# Substitutions in a minibinder against a DUF4426 protein

The target is a DUF4426 domain-containing protein from Myxococcia.

Target sequence: MRAKTAVAALLVGGLVLGSAHASAQTFPASLKGKIITSNSEIQVPSTPKDFVAKLKKQDKSTFKKGDGGYVIHFVAFFNKAVPVDSIGIVVLDDKNEAIAVADVPEQKGNWSLSSQITVDETESPGKKHILQVFYATGKNPVVLAKKEIVLK

Starting binder sequence: MRELSEEERRRIREEARRDFRANRRIFDRLARSGKVRLIAWLVELFLVQKYPDDPEAREAFRQIFKRYFKEELGVELP

Backbone model:
Amino acid sequence: MRAKTAVAALLVGGLVLGSAHASAQTFPASLKGKIITSNSEIQVPSTPKDFVAKLKKQDKSTFKKGDGGYVIHFVAFFNKAVPVDSIGIVVLDDKNEAIAVADVPEQKGNWSLSSQITVDETESPGKKHILQVFYATGKNPVVLAKKEIVLK
Amino acid sequence: MRELSEEERRRIREEARRDFRANRRIFDRLARSGKVRLIAWLVELFLVQKYPDDPEAREAFRQIFKRYFKEELGVELP
């Protein structure tokens, strides 16, 4: 059974990065389009010293199923500012089928998102899955950030 | 704009049916939650993955999906 609700509604605007601190100006360009994932809440550095290295130390890409499914904590660093009011989060399995989907409101102008998504189950345990943050305008989807993960 | 061959149309129809079935559960959940916009975004994401260089194939698939959503789930996709 897959979770489908807006996952980060509690965390909208509350990215705990502070107001202006969540902007693209506060993270290195090498993170554009990337996602850091973890089994626990990710601590985003407040200063530029060793920013990437501190995030990479927390980066875990393999997840085990708990009693409530897989819980994936993440920080997504976008390749552009969000031009629309809300964005989508999706987890795709190895057949590119969606197994968890949520939306997050009030994201216009943001360059990053710190949130979590829960996957109830996967029919492809141990295989590659893809976490994506995206939106669309008309027939034009845009992937803001993505990450390959493994759900065991 | 190119015309799709009958064989291409048949393959697209079969693939659309298979994909709608495979994703029926999550589509039904999103529909019941009123998340029509999120469904539309997800469909477009799938289309560019499946037919990255073929807008005519994407449109044919999209029209079949619109019909399935209307007939099976009572949702009008934009």

All structures and effects on binding described here are computational predictions, not measurements.

## Trial 1

The substitution is L to A at position 42, in the binder's second helix, where leucine rests against target A98. It is predicted to be severely damaging and is dropped. No reliable bound arrangement emerges, suggesting that alanine is too short to fill an important hydrophobic space.

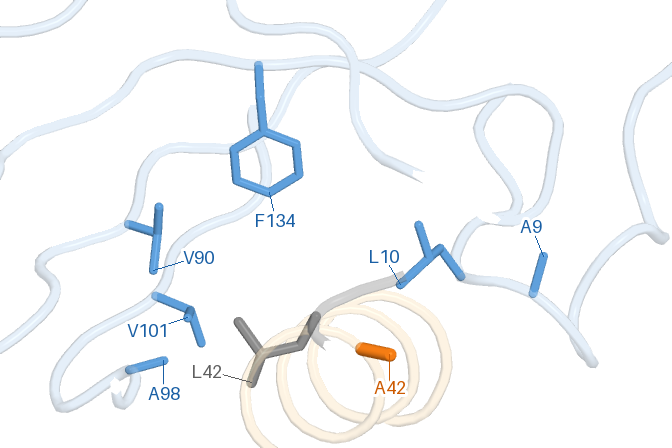
L to A at position 42, with the old side chain in gray, the new one in orange and target residues, including A98, V101 and F134, in blue. Dashes in these pictures mark polar contacts in a single prediction; the text follows the consensus of the predictions, so the two can differ.

## Trial 2

This trial combines K to A at position 35, L to A at position 38 and F to I at position 46. Binder K35, in a loop, forms a salt bridge with target D103. On the second helix, L38 covers target V101, A102 and D103, while F46 meets target L92 and A98. The calculation strongly disfavors the set, and the parent sequence stays. The binder cannot be placed with confidence. Lost charge pairing and lost packing may both contribute, but their effects cannot be separated.

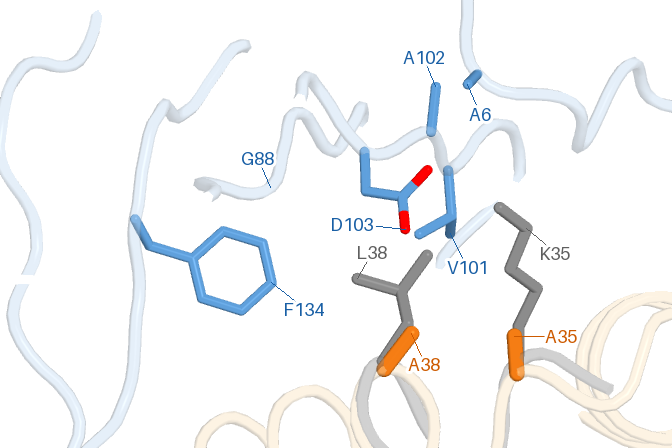
L to A at position 38 and K to A at position 35, overlaid on the parent's pose near target V101, A102 and D103.

## Trial 3

L to N at position 38 alters only the leucine lying across target V101, A102 and D103. This is predicted to be highly damaging and is discarded. The variant has no dependable docking geometry. Asparagine is close to leucine in size, so its polar amide is probably a poor match for this largely nonpolar stretch of strand.

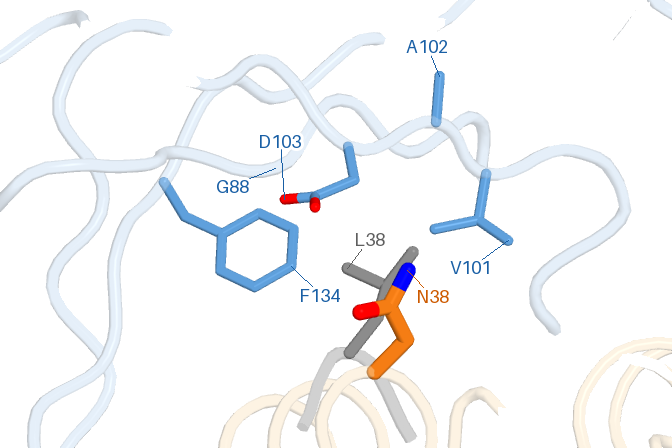
L to N at position 38, beside target V101, A102 and D103.

## Trial 4

L to K at position 30 replaces a first-helix residue with no consistent target contact. The calculation heavily disfavors it, so leucine remains. The lysine reaches target V101 and hydrogen-bonds to its backbone, but that bond may not repay the cost of partly burying a charge beside valine.

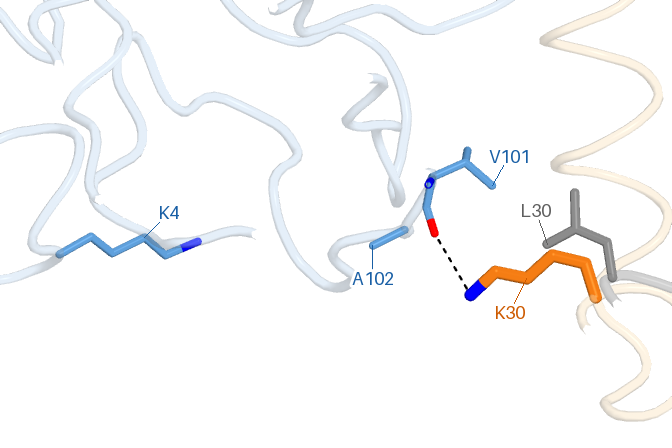
L to K at position 30, with target K4, V101 and A102.

## Trial 5

The first helix receives E to R at position 14, R to K at position 18 and R to K at position 21. None of the original residues steadily touches the target. The set is predicted to be tolerated, with no gain, and is not adopted. The replacements also stay clear of the target, which probably explains the neutral result.

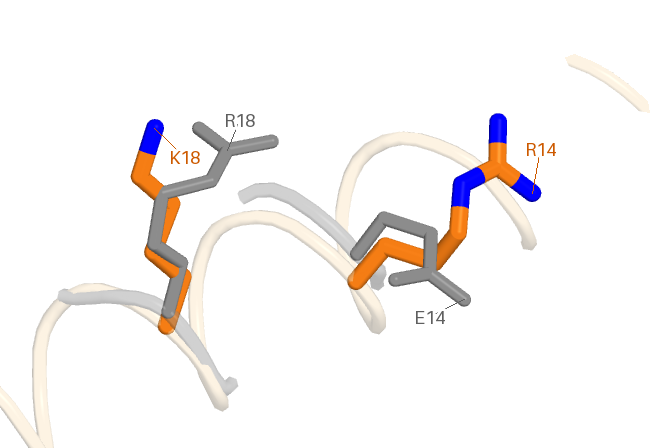
E to R at position 14 and R to K at position 18, with no target residue near enough to show.

## Trial 6

The substitutions are R to Q at position 29, K to W at position 35 and L to V at position 45. Binder R29, on the first helix, and K35 form salt bridges with target D120 and D103, respectively. L45, on the second helix, sits against target F134 and P141. The combination is predicted to be very damaging and is set aside. No convincing complex forms in the model, plausibly because two charge pairs vanish as a hydrophobic side chain shortens, although no single substitution can be blamed.

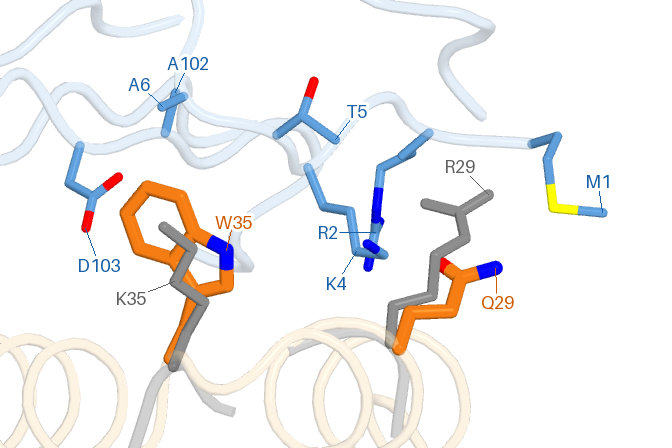
K to W at position 35 and R to Q at position 29, superimposed on the parent's pose near target residues including M1, A102 and D103.

## Trial 7

N to V at position 23 changes a first-helix residue that grazes target E97 and A98. It is strongly disfavored by the calculation, and asparagine is retained. Valine leans on target E97, while binder L42 trades target A98 for V90, V101 and F134. These contacts do not readily explain the loss, though the target loop may need a polar partner here.

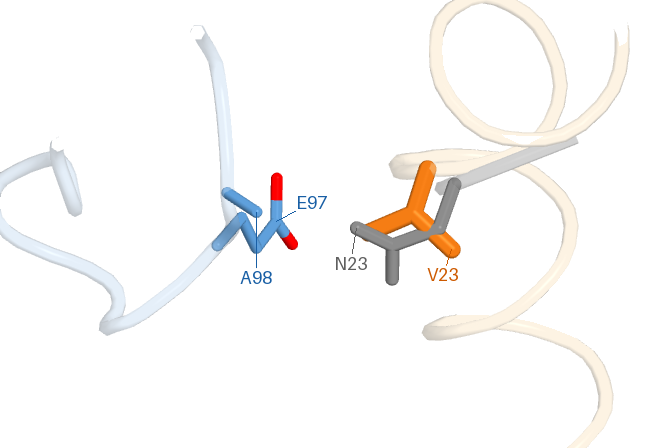
N to V at position 23, next to target E97 and A98.

## Trial 8

F to L at position 46 removes the aromatic ring lying against target L92 and A98. The substitution is predicted to be advantageous and enters the parent sequence. Leucine only brushes target L92 and N96, so added contact does not account for the gain. A smaller hydrophobic group may let the helix settle more comfortably.

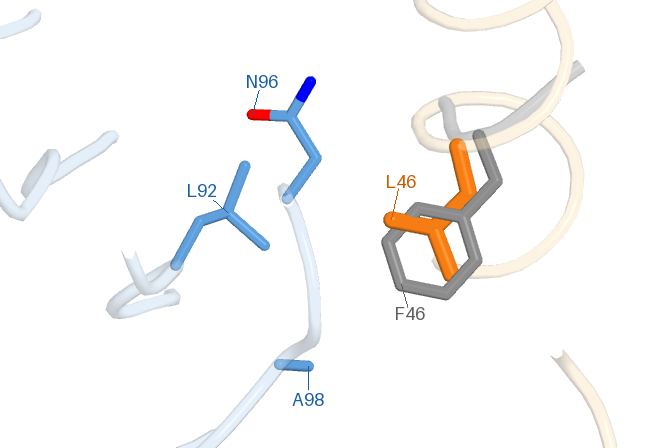
F to L at position 46, with target L92, N96 and A98.

## Trial 9

Q to M at position 49 affects a second-helix residue in light contact with target L92, N96 and Q132. The calculation finds it tolerated but no better, leaving the parent sequence unchanged. Methionine fits more closely against target L92 and N96, yet this extra packing appears to add little.

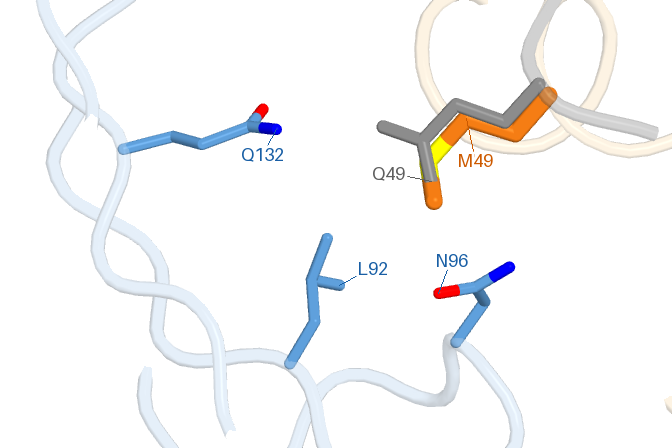
Q to M at position 49, near target L92, N96 and Q132.

## Trial 10

The second helix takes W to S at position 41, V to H at position 48 and Q to I at position 49. Binder W41 spans target S86, I87, Y135 and A136, V48 meets target P141, and Q49 skims target L92, N96 and Q132. The set is favored by the calculation, and all three substitutions are carried forward.

Serine lightly touches target F134 and A136, histidine keeps the contact with target P141, and isoleucine rests on target N96. Binder L42 gains target V101 and F134, while binder R37 loses its hydrogen bond to target S86. Removing the bulky tryptophan might let the helix sit closer to the strands, but the benefit can be assigned only to the group.

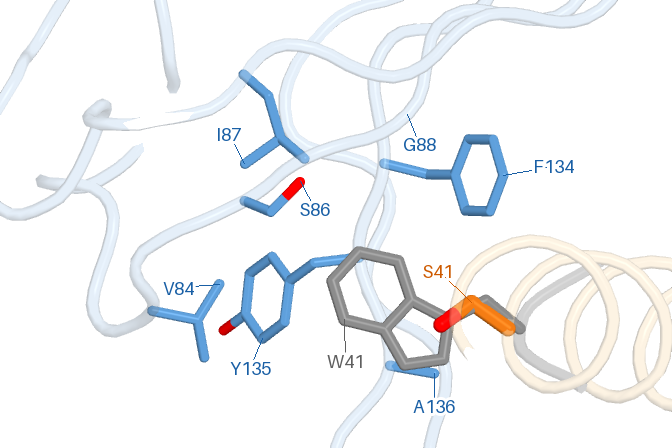
W to S at position 41, among target residues including S86, I87, F134, Y135 and A136.

## Trial 11

R to K at position 18 is now made alone, at a site without lasting target contact. It is predicted to be tolerated, with essentially no change, and is not kept. Lysine preserves the charge and likewise stays off the interface.

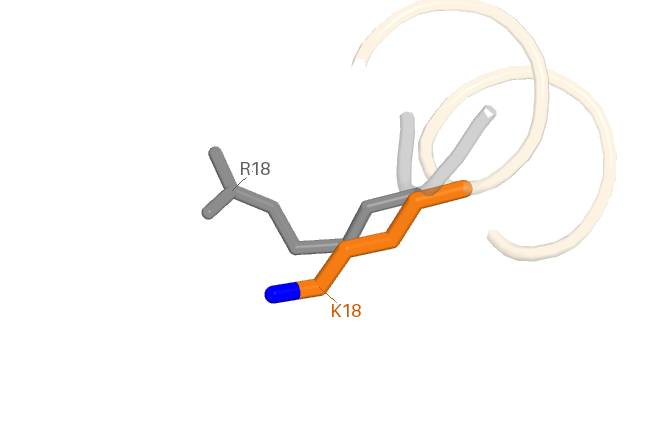
R to K at position 18, with no target residue within drawing range.

## Trial 12

L to K at position 30 is applied to the current parent sequence, in which the leucine contacts target V101. The calculation disfavors it, and it is dropped. Lysine again touches target V101 and bonds to its backbone, while binder I26 loses contact with that valine. In both backgrounds, an uncharged hydrophobic side chain seems the better fit.

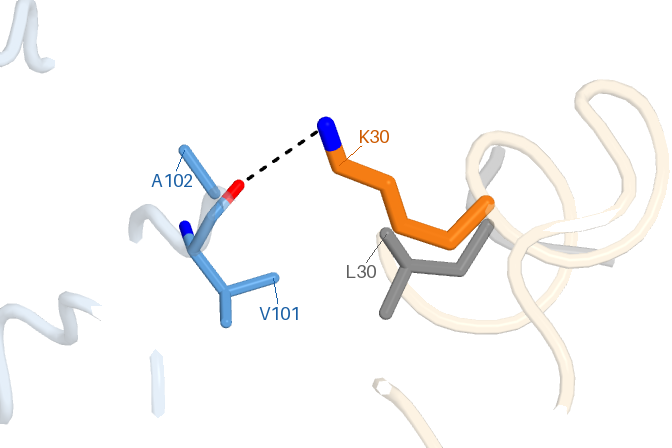
L to K at position 30, beside target V101 and A102.

## Trial 13

E to R at position 14 reverses the charge of a residue with no steady partner on the target. The predicted effect is neutral, so glutamate stays. Arginine finds no partner either, suggesting that charge matters little here.

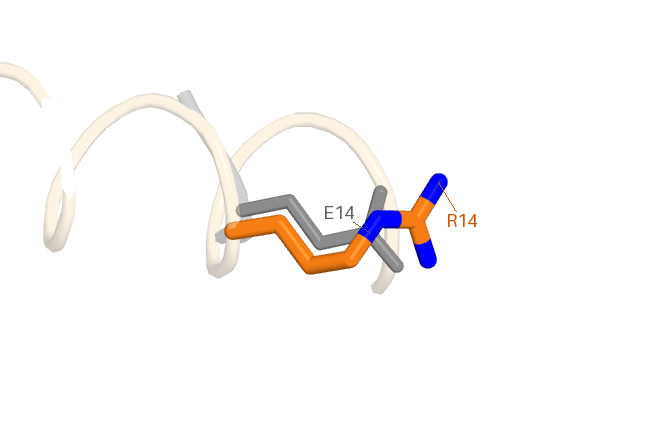
E to R at position 14, with no target residue close enough to appear.

## Trial 14

L to A at position 42 shortens a side chain that now reaches target A98, V101 and F134. This is predicted to be damaging, and the parent sequence keeps leucine. Alanine makes only glancing contact with target V101 and F134. The penalty is milder than in trial 1, but both results point to an underfilled hydrophobic patch.

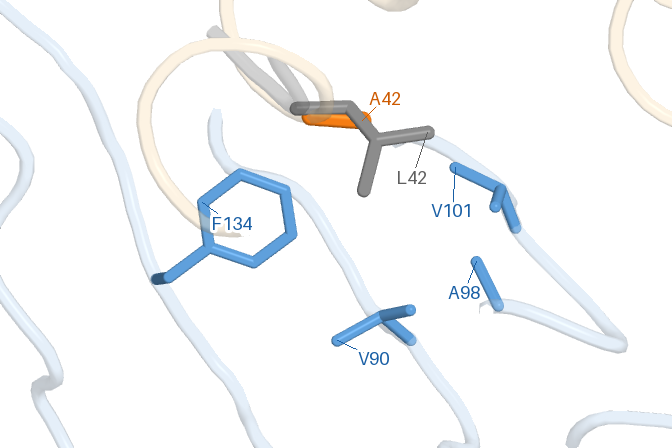
L to A at position 42, facing target V90, A98, V101 and F134.

## Trial 15

E to T at position 59 replaces a third-helix glutamate that forms a salt bridge with target K139. The substitution is predicted to be tolerated, without benefit, and is not carried forward. Threonine has no stable target contact, so the bridge seems dispensable, perhaps because water screens it.

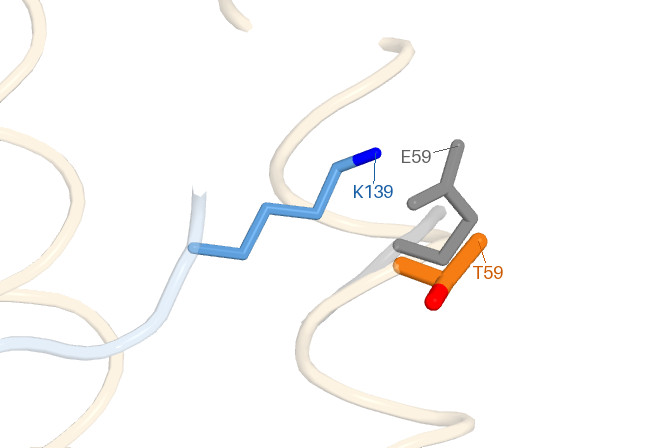
E to T at position 59, near target K139.

## Trial 16

S to A at position 41 removes the hydroxyl from a residue just touching target F134 and A136. The calculation shows no clear preference, and serine remains. Alanine sits against target F134, and either small side chain appears to fit.

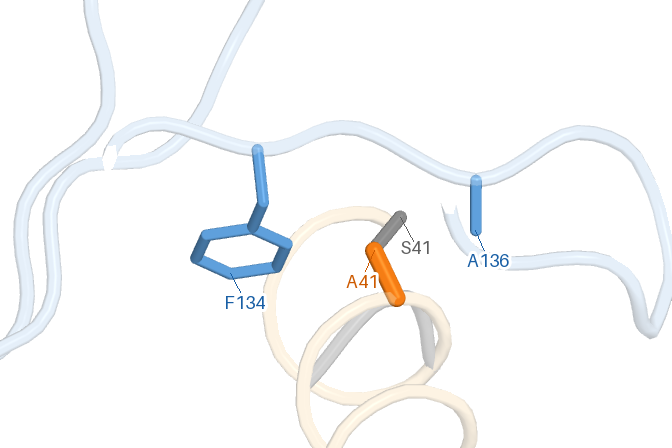
S to A at position 41, with target F134 and A136.

## The resulting design and what the target favors

The best design carries W to S at position 41, F to L at position 46, V to H at position 48 and Q to I at position 49. Its interface is confidently modelled, and it is predicted to bind better than the starting design.

Final binder sequence: MRELSEEERRRIREEARRDFRANRRIFDRLARSGKVRLIASLVELLLHIKYPDDPEAREAFRQIFKRYFKEELGVELP

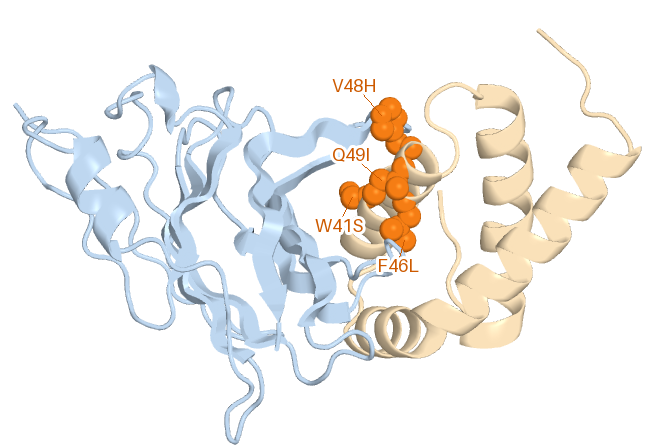
The whole final complex, with the target in pale blue, the binder in pale orange and side chains that differ from the start as orange spheres.

The predictions favor a hydrophobic binder face laid across the target's strands around V101 and F134. Leucines at binder positions 30, 38 and 42 have the clearest support from single substitutions. Binder I26 and L45 extend that face toward target I99 and P141, though neither is tested alone. Asparagine is preferred to valine at position 23, where it hydrogen-bonds to the backbone of target A98 in the final model.

More bulk is not always favored. Leucine is preferred to phenylalanine at position 46, and serine or alanine suits position 41 alongside binder H48 and I49. The salt bridges from binder R29 and K35 to target D120 and D103 are reasonable to keep, although they are removed only in combinations. Position 59 tolerates losing its bridge, and the substitutions at positions 14, 18 and 21 make little difference. The predictions chiefly argue against a positive charge at position 30, a polar residue at 38, a truncated side chain at 42 and loss of the amide at 23.